Scientist: The binder covers a largely nonpolar face of its target, a DUF4174 domain-containing protein from Vibrio. Helices, strands and loops all contribute to that face. Everything we discuss is computed, not measured: a structure prediction model scores each variant's interface, and the changes in binding reflect that score. These are the two chains we begin with.

Target: MSRILLLLLCLLPLKGHSFPNSGYAWSHRSIIYFSPQRDEYVERFLLEALMNECDLKKRDIVTLVITEDGDSEPPWVKEHFDLGVLFNLFQIHSQQHTAVLIDKDGQEKLRWGKKTNWQTLKQVIDNTDLGKQEKKRRKDPCSI

Starting binder, 83 residues: MRVSFMKIFKEVFKVVTELRESPDAESRQEESRHVIYLLTELHYAHQNGEDLEEAAEEELRRLRKASPRFRRFILEEMERQRR

The predicted pose of the binder on its target:
Amino acid sequence: MSRILLLLLCLLPLKGHSFPNSGYAWSHRSIIYFSPQRDEYVERFLLEALMNECDLKKRDIVTLVITEDGDSEPPWVKEHFDLGVLFNLFQIHSQQHTAVLIDKDGQEKLRWGKKTNWQTLKQVIDNTDLGKQEKKRRKDPCSI
Amino acid sequence: MRVSFMKIFKEVFKVVTELRESPDAESRQEESRHVIYLLTELHYAHQNGEDLEEAAEEELRRLRKASPRFRRFILEEMERQRR
Repeated sequence: MSRILLLLLCLLPLKGHSFPNSGYAWSHRSIIYFSPQRDEYVERFLLEALMNECDLKKRDIVTLVITEDGDSEPPWVKEHFDLGVLFNLFQIHSQQHTAVLIDKDGQEKLRWGKKTNWQTLKQVIDNTDLGKQEKKRRKDPCSI
Repeated sequence: MRVSFMKIFKEVFKVVTELRESPDAESRQEESRHVIYLLTELHYAHQNGEDLEEAAEEELRRLRKASPRFRRFILEEMERQRR
């Protein structure tokens, strides 16, 4: 009797799967940049993200900066949410710059420090099955 | 008088973050990731020109369909605000 119920439970997605119908329905990717404070490395990240805006938009990437001292970019996020919990959730070490890339399937695909390698980021995304399909559908390259 | 979906969304975020302190950490980790991705989806919608209240309403509607537990919580919060 319990074996049949156990088999039915094994058909349900558990660890590593999206919340029912939500994780694989994500319309975006995220870069979350964690920093001790809003410093020169944060400002460089923001400037470089702006310089790469077209490539980020084509891959549906939003950026979020969160600091240990309670700041965020964009500022409206800290005005509505207590963001300190995210440091623990992503296991961010205090006093370090750590950035994470979260893909549309909800999985972390890349983690790095102070300096962002934008070409590596694009390659990681574009080499996924979904990234390859999206690249084939793109009609307007950024440089044109 | 009017329901504020941003207020409800903030309550959902708070509940998920508080649940991380319970003994069943693995189940709550997945729910915490989901709520955090709802936050970044809200950010994405807002960046694309959607109003925050409208974006929050849409994300809460998706969450209600995806989770019976959050469906009850969200509907109760909506009723509380209508008083």

Scientist: How does this first binder sit on the target?

Colleague: Mostly through its first two helices. From helix 1, Met6, Phe9, Lys10 and Phe13 gather around the target's Phe81, with Met6 and Lys10 also reaching His80. In helix 2, Glu41 hydrogen-bonds to Ser27 and His28 of the target, while His43 and His46 meet its Trp76. Leu52, in helix 3, rests on that same tryptophan. The starting binder is the first incumbent, and each trial is judged against whichever design holds that place at the time.

Scientist: Trial 1 combines three swaps: F13V in helix 1, and E41V and Q47K in helix 2. How does it fare?

Colleague: Predicted affinity is far lower, so the incumbent stays. Phe13 touches the target's Phe81, Glu41 holds Ser27 and His28 through hydrogen bonds, and Gln47 only grazes Val62. The model settles on no reliable placement for the variant, so there are no new contacts to read. Valine can't replace glutamate's hydrogen bonds, which may contribute, but the three swaps can't be separated.

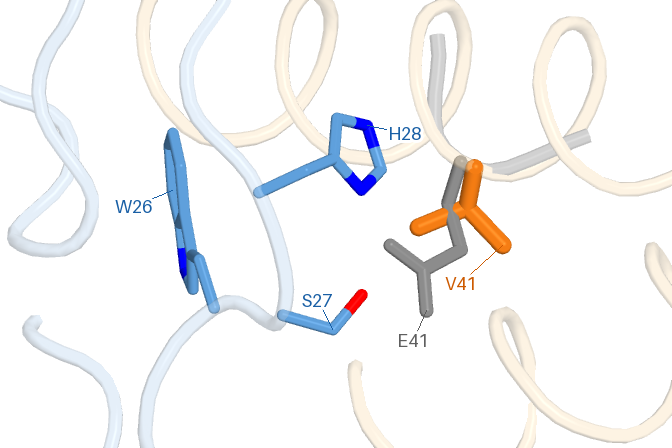
Close-up of E41V near the target's Trp26, Ser27 and His28, with the old side chain in gray, the new one in orange and the target's residues in blue. Only one of the repeated predictions is pictured each time, with dashes for its possible hydrogen bonds; the discussion ignores those that don't recur across predictions.

Scientist: Trial 2 also makes three: K10E in helix 1, R20Y in the loop after it, and L52A in helix 3.

Colleague: The combination is predicted to be severely damaging, and the incumbent is kept. Before the change, Lys10 lies against the target's His80 and Phe81, Arg20 against Leu89, and Leu52 against Trp76. Again the variant has no dependable modelled pose. Alanine offers Trp76 less nonpolar surface than leucine does, a possible factor, though nothing here isolates it.

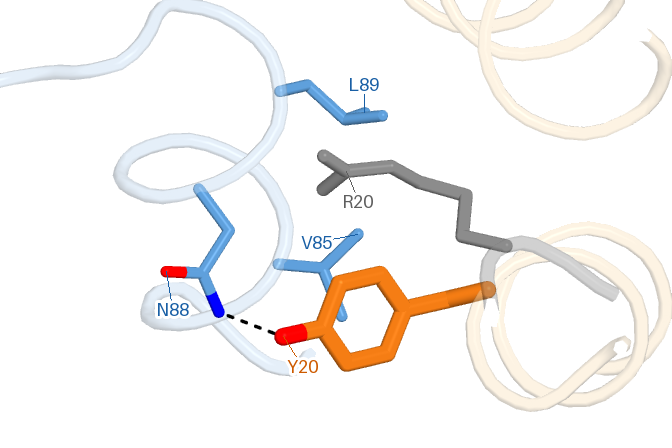
Close-up of R20Y, with the target's Val85, Asn88 and Leu89.

Scientist: Trial 3 is a single swap in helix 4, F73W. What does a larger aromatic do there?

Colleague: It is predicted to be strongly damaging, so it isn't carried forward. Phe73 has no lasting contact with the target, and the variant's placement is too uncertain to interpret. The contacts therefore don't explain the loss.

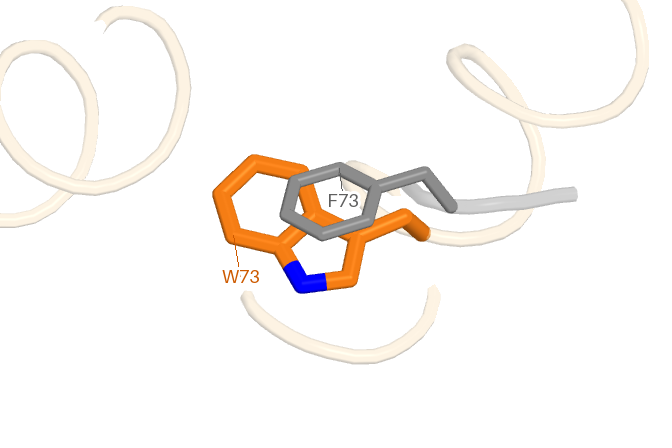
Close-up of F73W, the variant laid onto the earlier design's pose, with no target residue close enough to be drawn.

Scientist: In trial 4, H43L puts leucine in place of a histidine in helix 2.

Colleague: Predicted affinity is higher, and the variant becomes the incumbent. His43 touches the target's Val62, Pro74 and Trp76 and hydrogen-bonds to the backbone of Thr63. Leu43 gives up that bond, keeps the three packing partners and adds Leu64. Elsewhere, the binder's Phe70 lets go of Phe19. A nonpolar side chain probably suits these mostly nonpolar neighbors better than histidine does.

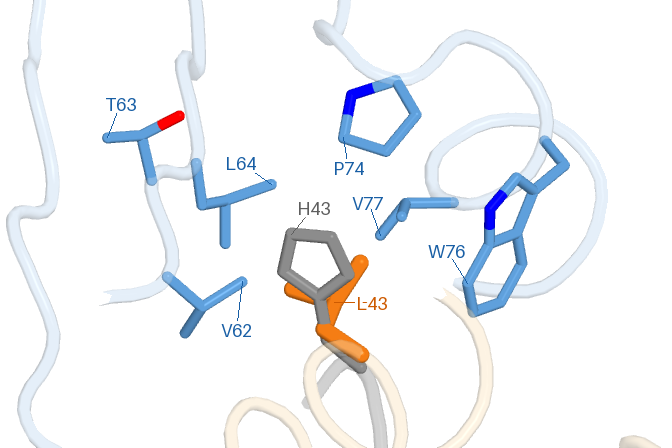
Close-up of H43L, with the target's Val62, Thr63, Leu64, Pro74, Trp76 and Val77.

Scientist: Trial 5 starts from that leucine design and adds M6T and F13E in helix 1, plus E30L in helix 2.

Colleague: Computed binding falls sharply, and the incumbent holds. Met6 loses its contacts with the target's His80 and Phe81 when it becomes threonine. Phe13 had covered Phe81, Val85 and Leu86; Glu13 instead sits by Asp82, hydrogen-bonding to its backbone. Leu30 gains a contact with Pro20. The whole pose shifts, bringing the binder's Phe5 and Phe9 onto His80 as Lys10 leaves it. Placing glutamate near an aspartate of like charge is a likely cost, but the swaps came as a set.

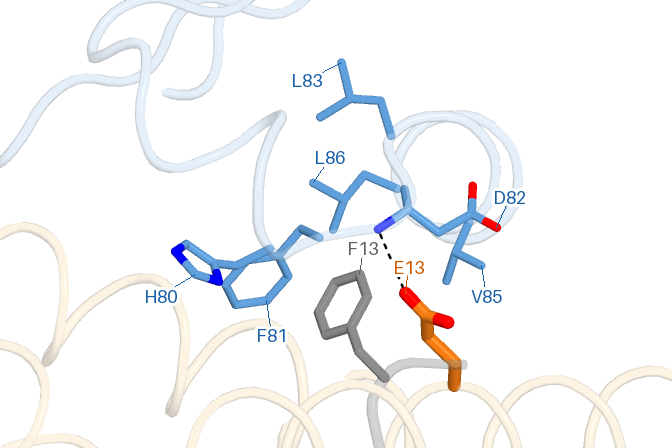
Close-up of F13E, with the target's His80, Phe81, Asp82, Leu83, Val85 and Leu86.

Scientist: Trial 6 reverses a charge in helix 3 with K65D.

Colleague: The swap is predicted to be damaging, and the incumbent remains. Neither Lys65 nor Asp65 makes a steady contact with the target, so the interface gives no reason for the drop.

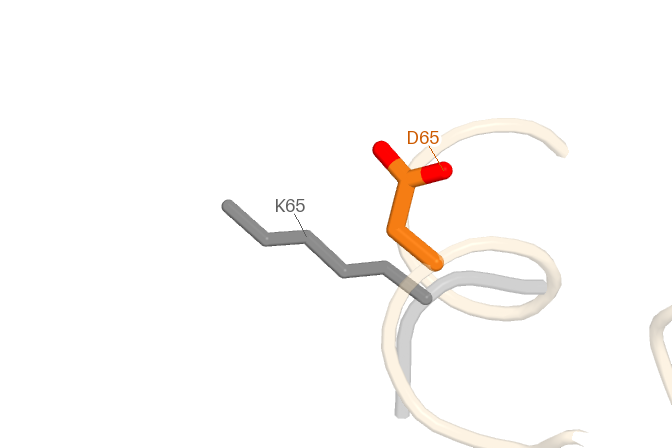
Close-up of K65D, the old binder laid onto the new pose, with no target residue close enough to be drawn.

Scientist: Trial 7 is K10V, a charged side chain traded for a small nonpolar one in helix 1.

Colleague: Predicted affinity is lower, and lysine stays. In the incumbent, Lys10 lies on the target's His80. Val10 keeps that contact and adds Phe81, so on contacts alone it looks no poorer. They don't account for the result.

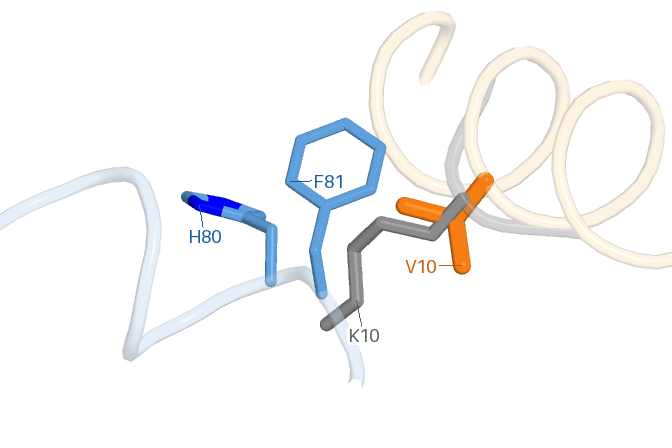
Close-up of K10V, the old binder laid onto the new pose, with the target's His80 and Phe81.

Scientist: Next door, trial 8 does the opposite: F9K introduces a charge.

Colleague: That is predicted to be heavily damaging, and the incumbent is unchanged. Phe9 packs against the target's Phe81, whereas Lys9 turns up on His80. The pose moves too: the binder's Phe5 reaches His80, Leu39 reaches Val77, and Lys10 loses His80. A charged side chain is probably a poor substitute for an aromatic ring beside Phe81.

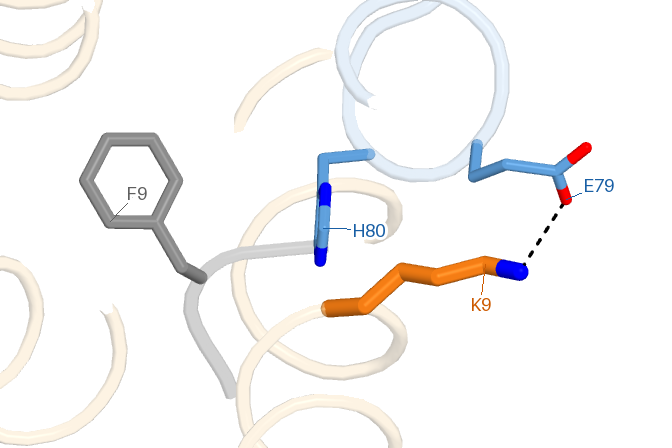
Close-up of F9K, the old binder laid onto the new pose, with the target's Glu79 and His80.

Scientist: Trial 9 trims helix 2 with L38A.

Colleague: The trim is predicted to be advantageous and gives us a new incumbent, now carrying H43L and L38A. Neither Leu38 nor Ala38 has a steady contact with the target, and the binder's Leu42 actually loses Trp76. The listed contacts leave the gain unexplained.

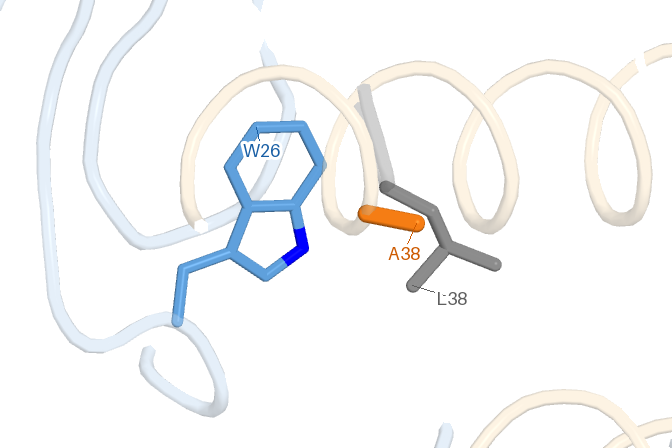
Close-up of L38A, with the target's Trp26.

Scientist: Trial 10 returns to position 9 with F9A. Is a small nonpolar side chain enough there?

Colleague: Not by itself: the model expects weaker binding, and the incumbent stays. Ala9 still touches the target's Phe81, as Phe9 did, but it has much less surface to offer, a plausible reason for the drop. Around it, the binder's Leu39 gains Phe81, and Thr40 and Tyr44 gain hydrogen bonds to His28 and Asp60. Lys10 loses Phe81, and Ile36 loses Trp26.

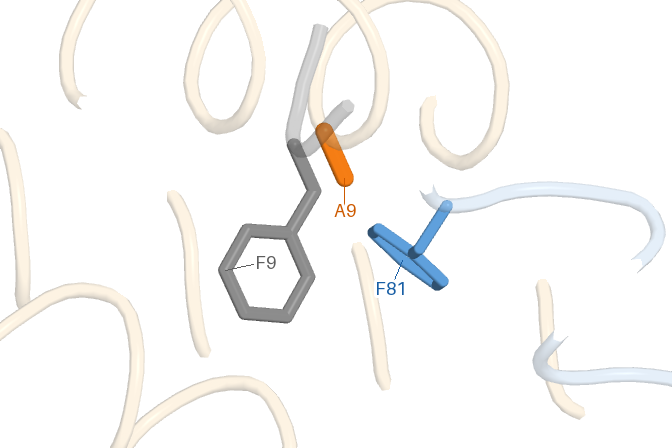
Close-up of F9A, with the target's Phe81.

Scientist: Trial 11 makes three conservative-looking swaps: M1L near the start of the chain, L39I in helix 2 and L52M in helix 3.

Colleague: Together they are predicted to be very damaging, so none is kept. Residue 1 has no steady target contact in either form. Position 39 moves from the target's Leu86 to its Phe81, and position 52 stays on Trp76. Phe13 gains Asp82 and Thr40 gains Ser30, but Met6 loses Phe81 and Ile36 loses Trp26. All three replacements are nonpolar, as the originals were, and the contacts don't single out a culprit.

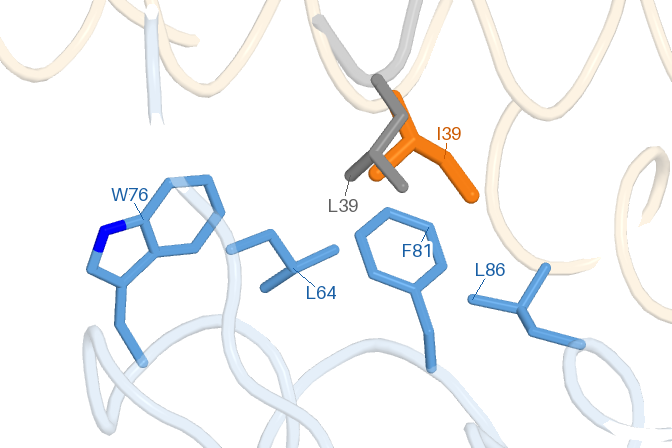
Close-up of L39I, with the target's Leu64, Trp76, Phe81 and Leu86.

Scientist: Trial 12 takes F9A again, this time with S32K and Y37G in helix 2.

Colleague: This set raises predicted affinity and becomes the incumbent. Ala9 stays on the target's Phe81. Lys32 settles on Leu89, which Ser32 hardly reached. Tyr37 had packed against Trp26, and Gly37 only brushes it. As the pose shifts, the binder's Arg33 and His34 move onto Trp26, and Arg33 also meets Gln107. Losing the bulky tyrosine may make room for them. There are costs: Lys10 leaves His80, Phe13 leaves Val85 and Ile36 leaves Trp26. Since F9A alone lowers the prediction from the same incumbent, the gain needs S32K, Y37G or both, but we can't say which.

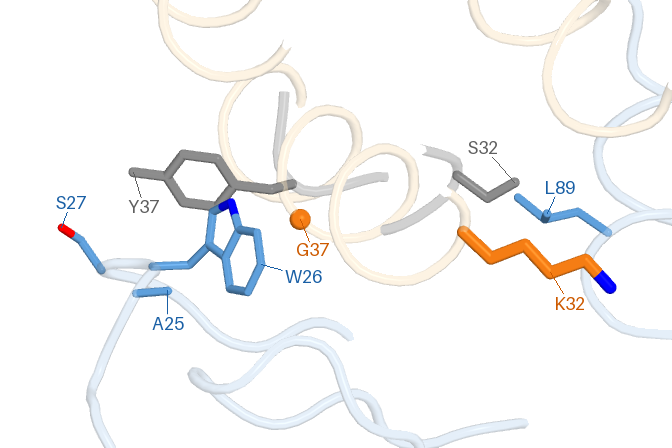
Close-up of Y37G and S32K, with the target's Ala25, Trp26, Ser27 and Leu89.

Scientist: From that design, trial 13 tests R33F, an aromatic in place of arginine in helix 2.

Colleague: Predicted affinity drops steeply, and arginine is retained. Arg33 packs on the target's Trp26, Gly106 and Gln107 and hydrogen-bonds to the backbone of Asp105. Phe33 finds plenty to touch, namely Tyr24, Trp26, Asp105 and Gly106, but its side chain can't make that hydrogen bond, a likely part of the loss. The binder's His34 also comes off Trp26, while Thr17 gains Val85 and Leu43 gains Pro74.

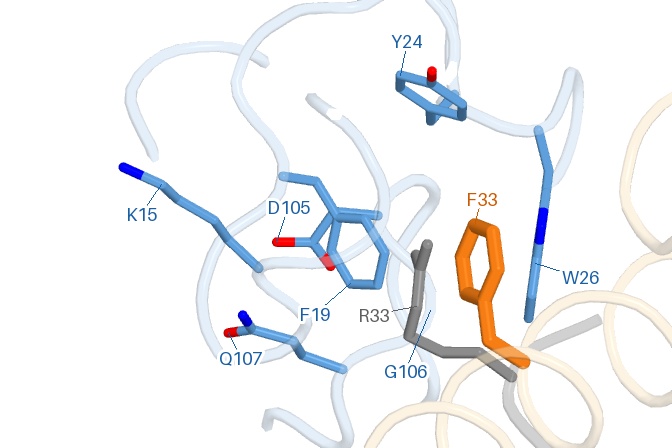
Close-up of R33F, with the target's Lys15, Phe19, Tyr24, Trp26, Asp105, Gly106 and Gln107.

Scientist: Trial 14 removes a side chain from helix 1 with M6G.

Colleague: The swap is predicted to be badly damaging, and the incumbent stands. Met6 packs on the target's His80 and Phe81; Gly6 makes only a glancing contact with His80. The pose shifts, with Phe13 gaining Val85, Leu39 gaining Phe81 and Leu43 gaining Pro74. Arg33 loses Trp26, and Arg62 loses its hydrogen bond to the backbone of Ala25. The missing nonpolar bulk at position 6 is a reasonable explanation.

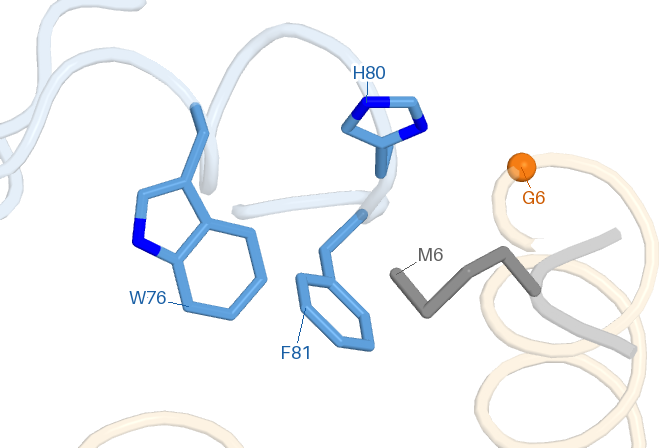
Close-up of M6G, with the target's Trp76, His80 and Phe81.

Scientist: Trial 15 compares two side chains of the same size, L43I.

Colleague: It is predicted to be tolerated, with affinity essentially unchanged, so leucine remains in the incumbent. Both side chains touch the target's Val62, Leu64 and Trp76, and their similar size and nonpolar character fit the near-tie. Other contacts rearrange: Lys10 trades Phe81 for His80, Leu39 gains Phe81, Glu59 gains a hydrogen bond to Trp26, and Arg33 leaves Trp26 and Gln107.

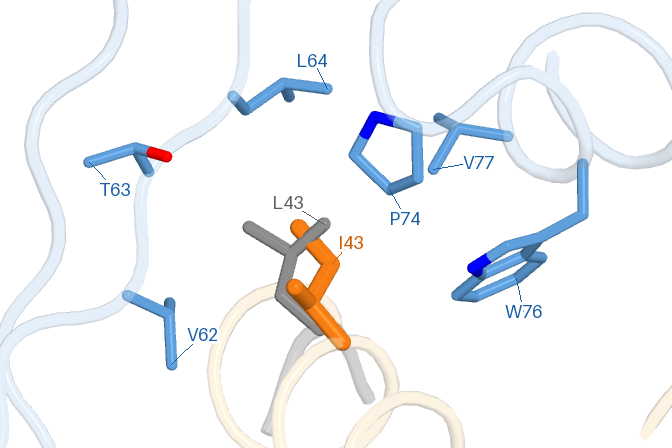
Close-up of L43I, with the target's Val62, Thr63, Leu64, Pro74, Trp76 and Val77.

Scientist: Trial 16 puts a polar but uncharged side chain in helix 1: F13Q.

Colleague: Modelled binding is much weaker, and phenylalanine stays. Phe13 packs on the target's Phe81 and Leu86. Gln13 touches Phe81, Asp82 and Val85 and hydrogen-bonds to the backbone of Asp82, yet the pose shifts. Met6 and Lys10 both lose Phe81, and Leu52 loses Trp76. A polar side chain is probably a poor match for this nonpolar spot, even with a new hydrogen bond.

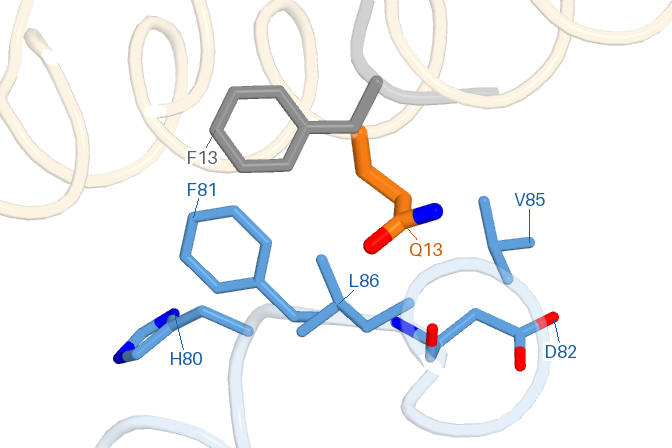
Close-up of F13Q, with the target's His80, Phe81, Asp82, Val85 and Leu86.

Scientist: Trial 17 is E41Y, at the glutamate in helix 2.

Colleague: This one is predicted to be damaging, and the incumbent keeps its glutamate. Glu41 touches the target's Trp26, Ser27 and His28, and its side chain hydrogen-bonds to His28 and to the backbone of Ser27 and His28. Tyr41 still packs on Trp26 and His28, but its only hydrogen bond to His28 comes from its own backbone. Losing the side chain's bonds likely matters. Nearby, Arg33 loses Trp26 and Ile36 loses Ile102.

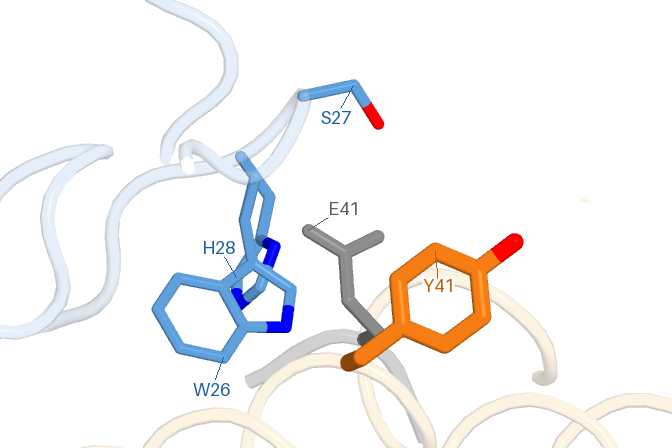
Close-up of E41Y, with the target's Trp26, Ser27 and His28.

Scientist: So which design is best overall?

Colleague: The one from trial 12, carrying F9A, S32K, Y37G, L38A and H43L. Its predicted affinity is far higher than the starting binder's, and its modelled interface is confident. Whether it binds in reality is unknown.

Final binder: MRVSFMKIAKEVFKVVTELRESPDAESRQEEKRHVIGALTELLYAHQNGEDLEEAAEEELRRLRKASPRFRRFILEEMERQRR

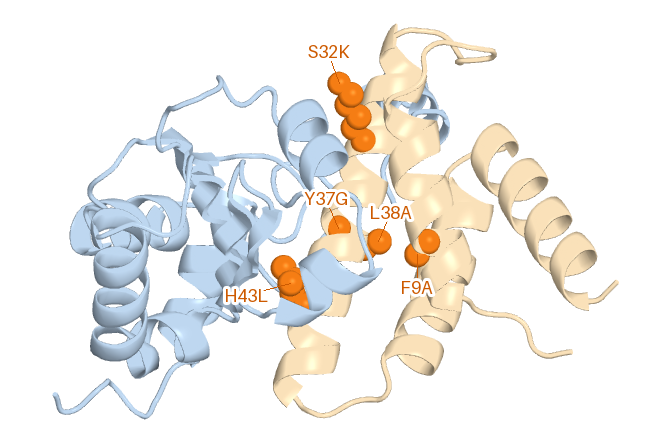
The whole final complex, with the target in pale blue, the binder in pale orange and the side chains that differ from the start shown as orange spheres.

Scientist: What does this target want from a binder?

Colleague: Around the target's His80 and Phe81, the predictions favor nonpolar bulk at positions 6 and 13: M6G and F13Q each do great harm alone. Position 9 is subtler. Lysine is strongly disfavored and alanine alone is worse than phenylalanine, yet alanine sits in the best design alongside S32K and Y37G. Lysine is favored over valine at position 10, for reasons the contacts don't show.

Beside Val62, Leu64 and Trp76, position 43 favors leucine or isoleucine over histidine. Leu52 also rests on Trp76, but its replacements were tried only within damaging sets, so its own weight is uncertain.

Near Trp26 and His28, the predictions favor side chains that can hydrogen-bond: glutamate at 41 and arginine at 33. Aromatic replacements keep much of the packing there and still score worse. Lys32 and Gly37 belong to the best design, but their separate effects are unknown.

The things to avoid are polar side chains at position 13, lost bulk at position 6, and the assumption that more contacts mean a better design. Positions away from the target deserve care too: L38A helps while K65D and F73W hurt, all without a steady target contact to explain it.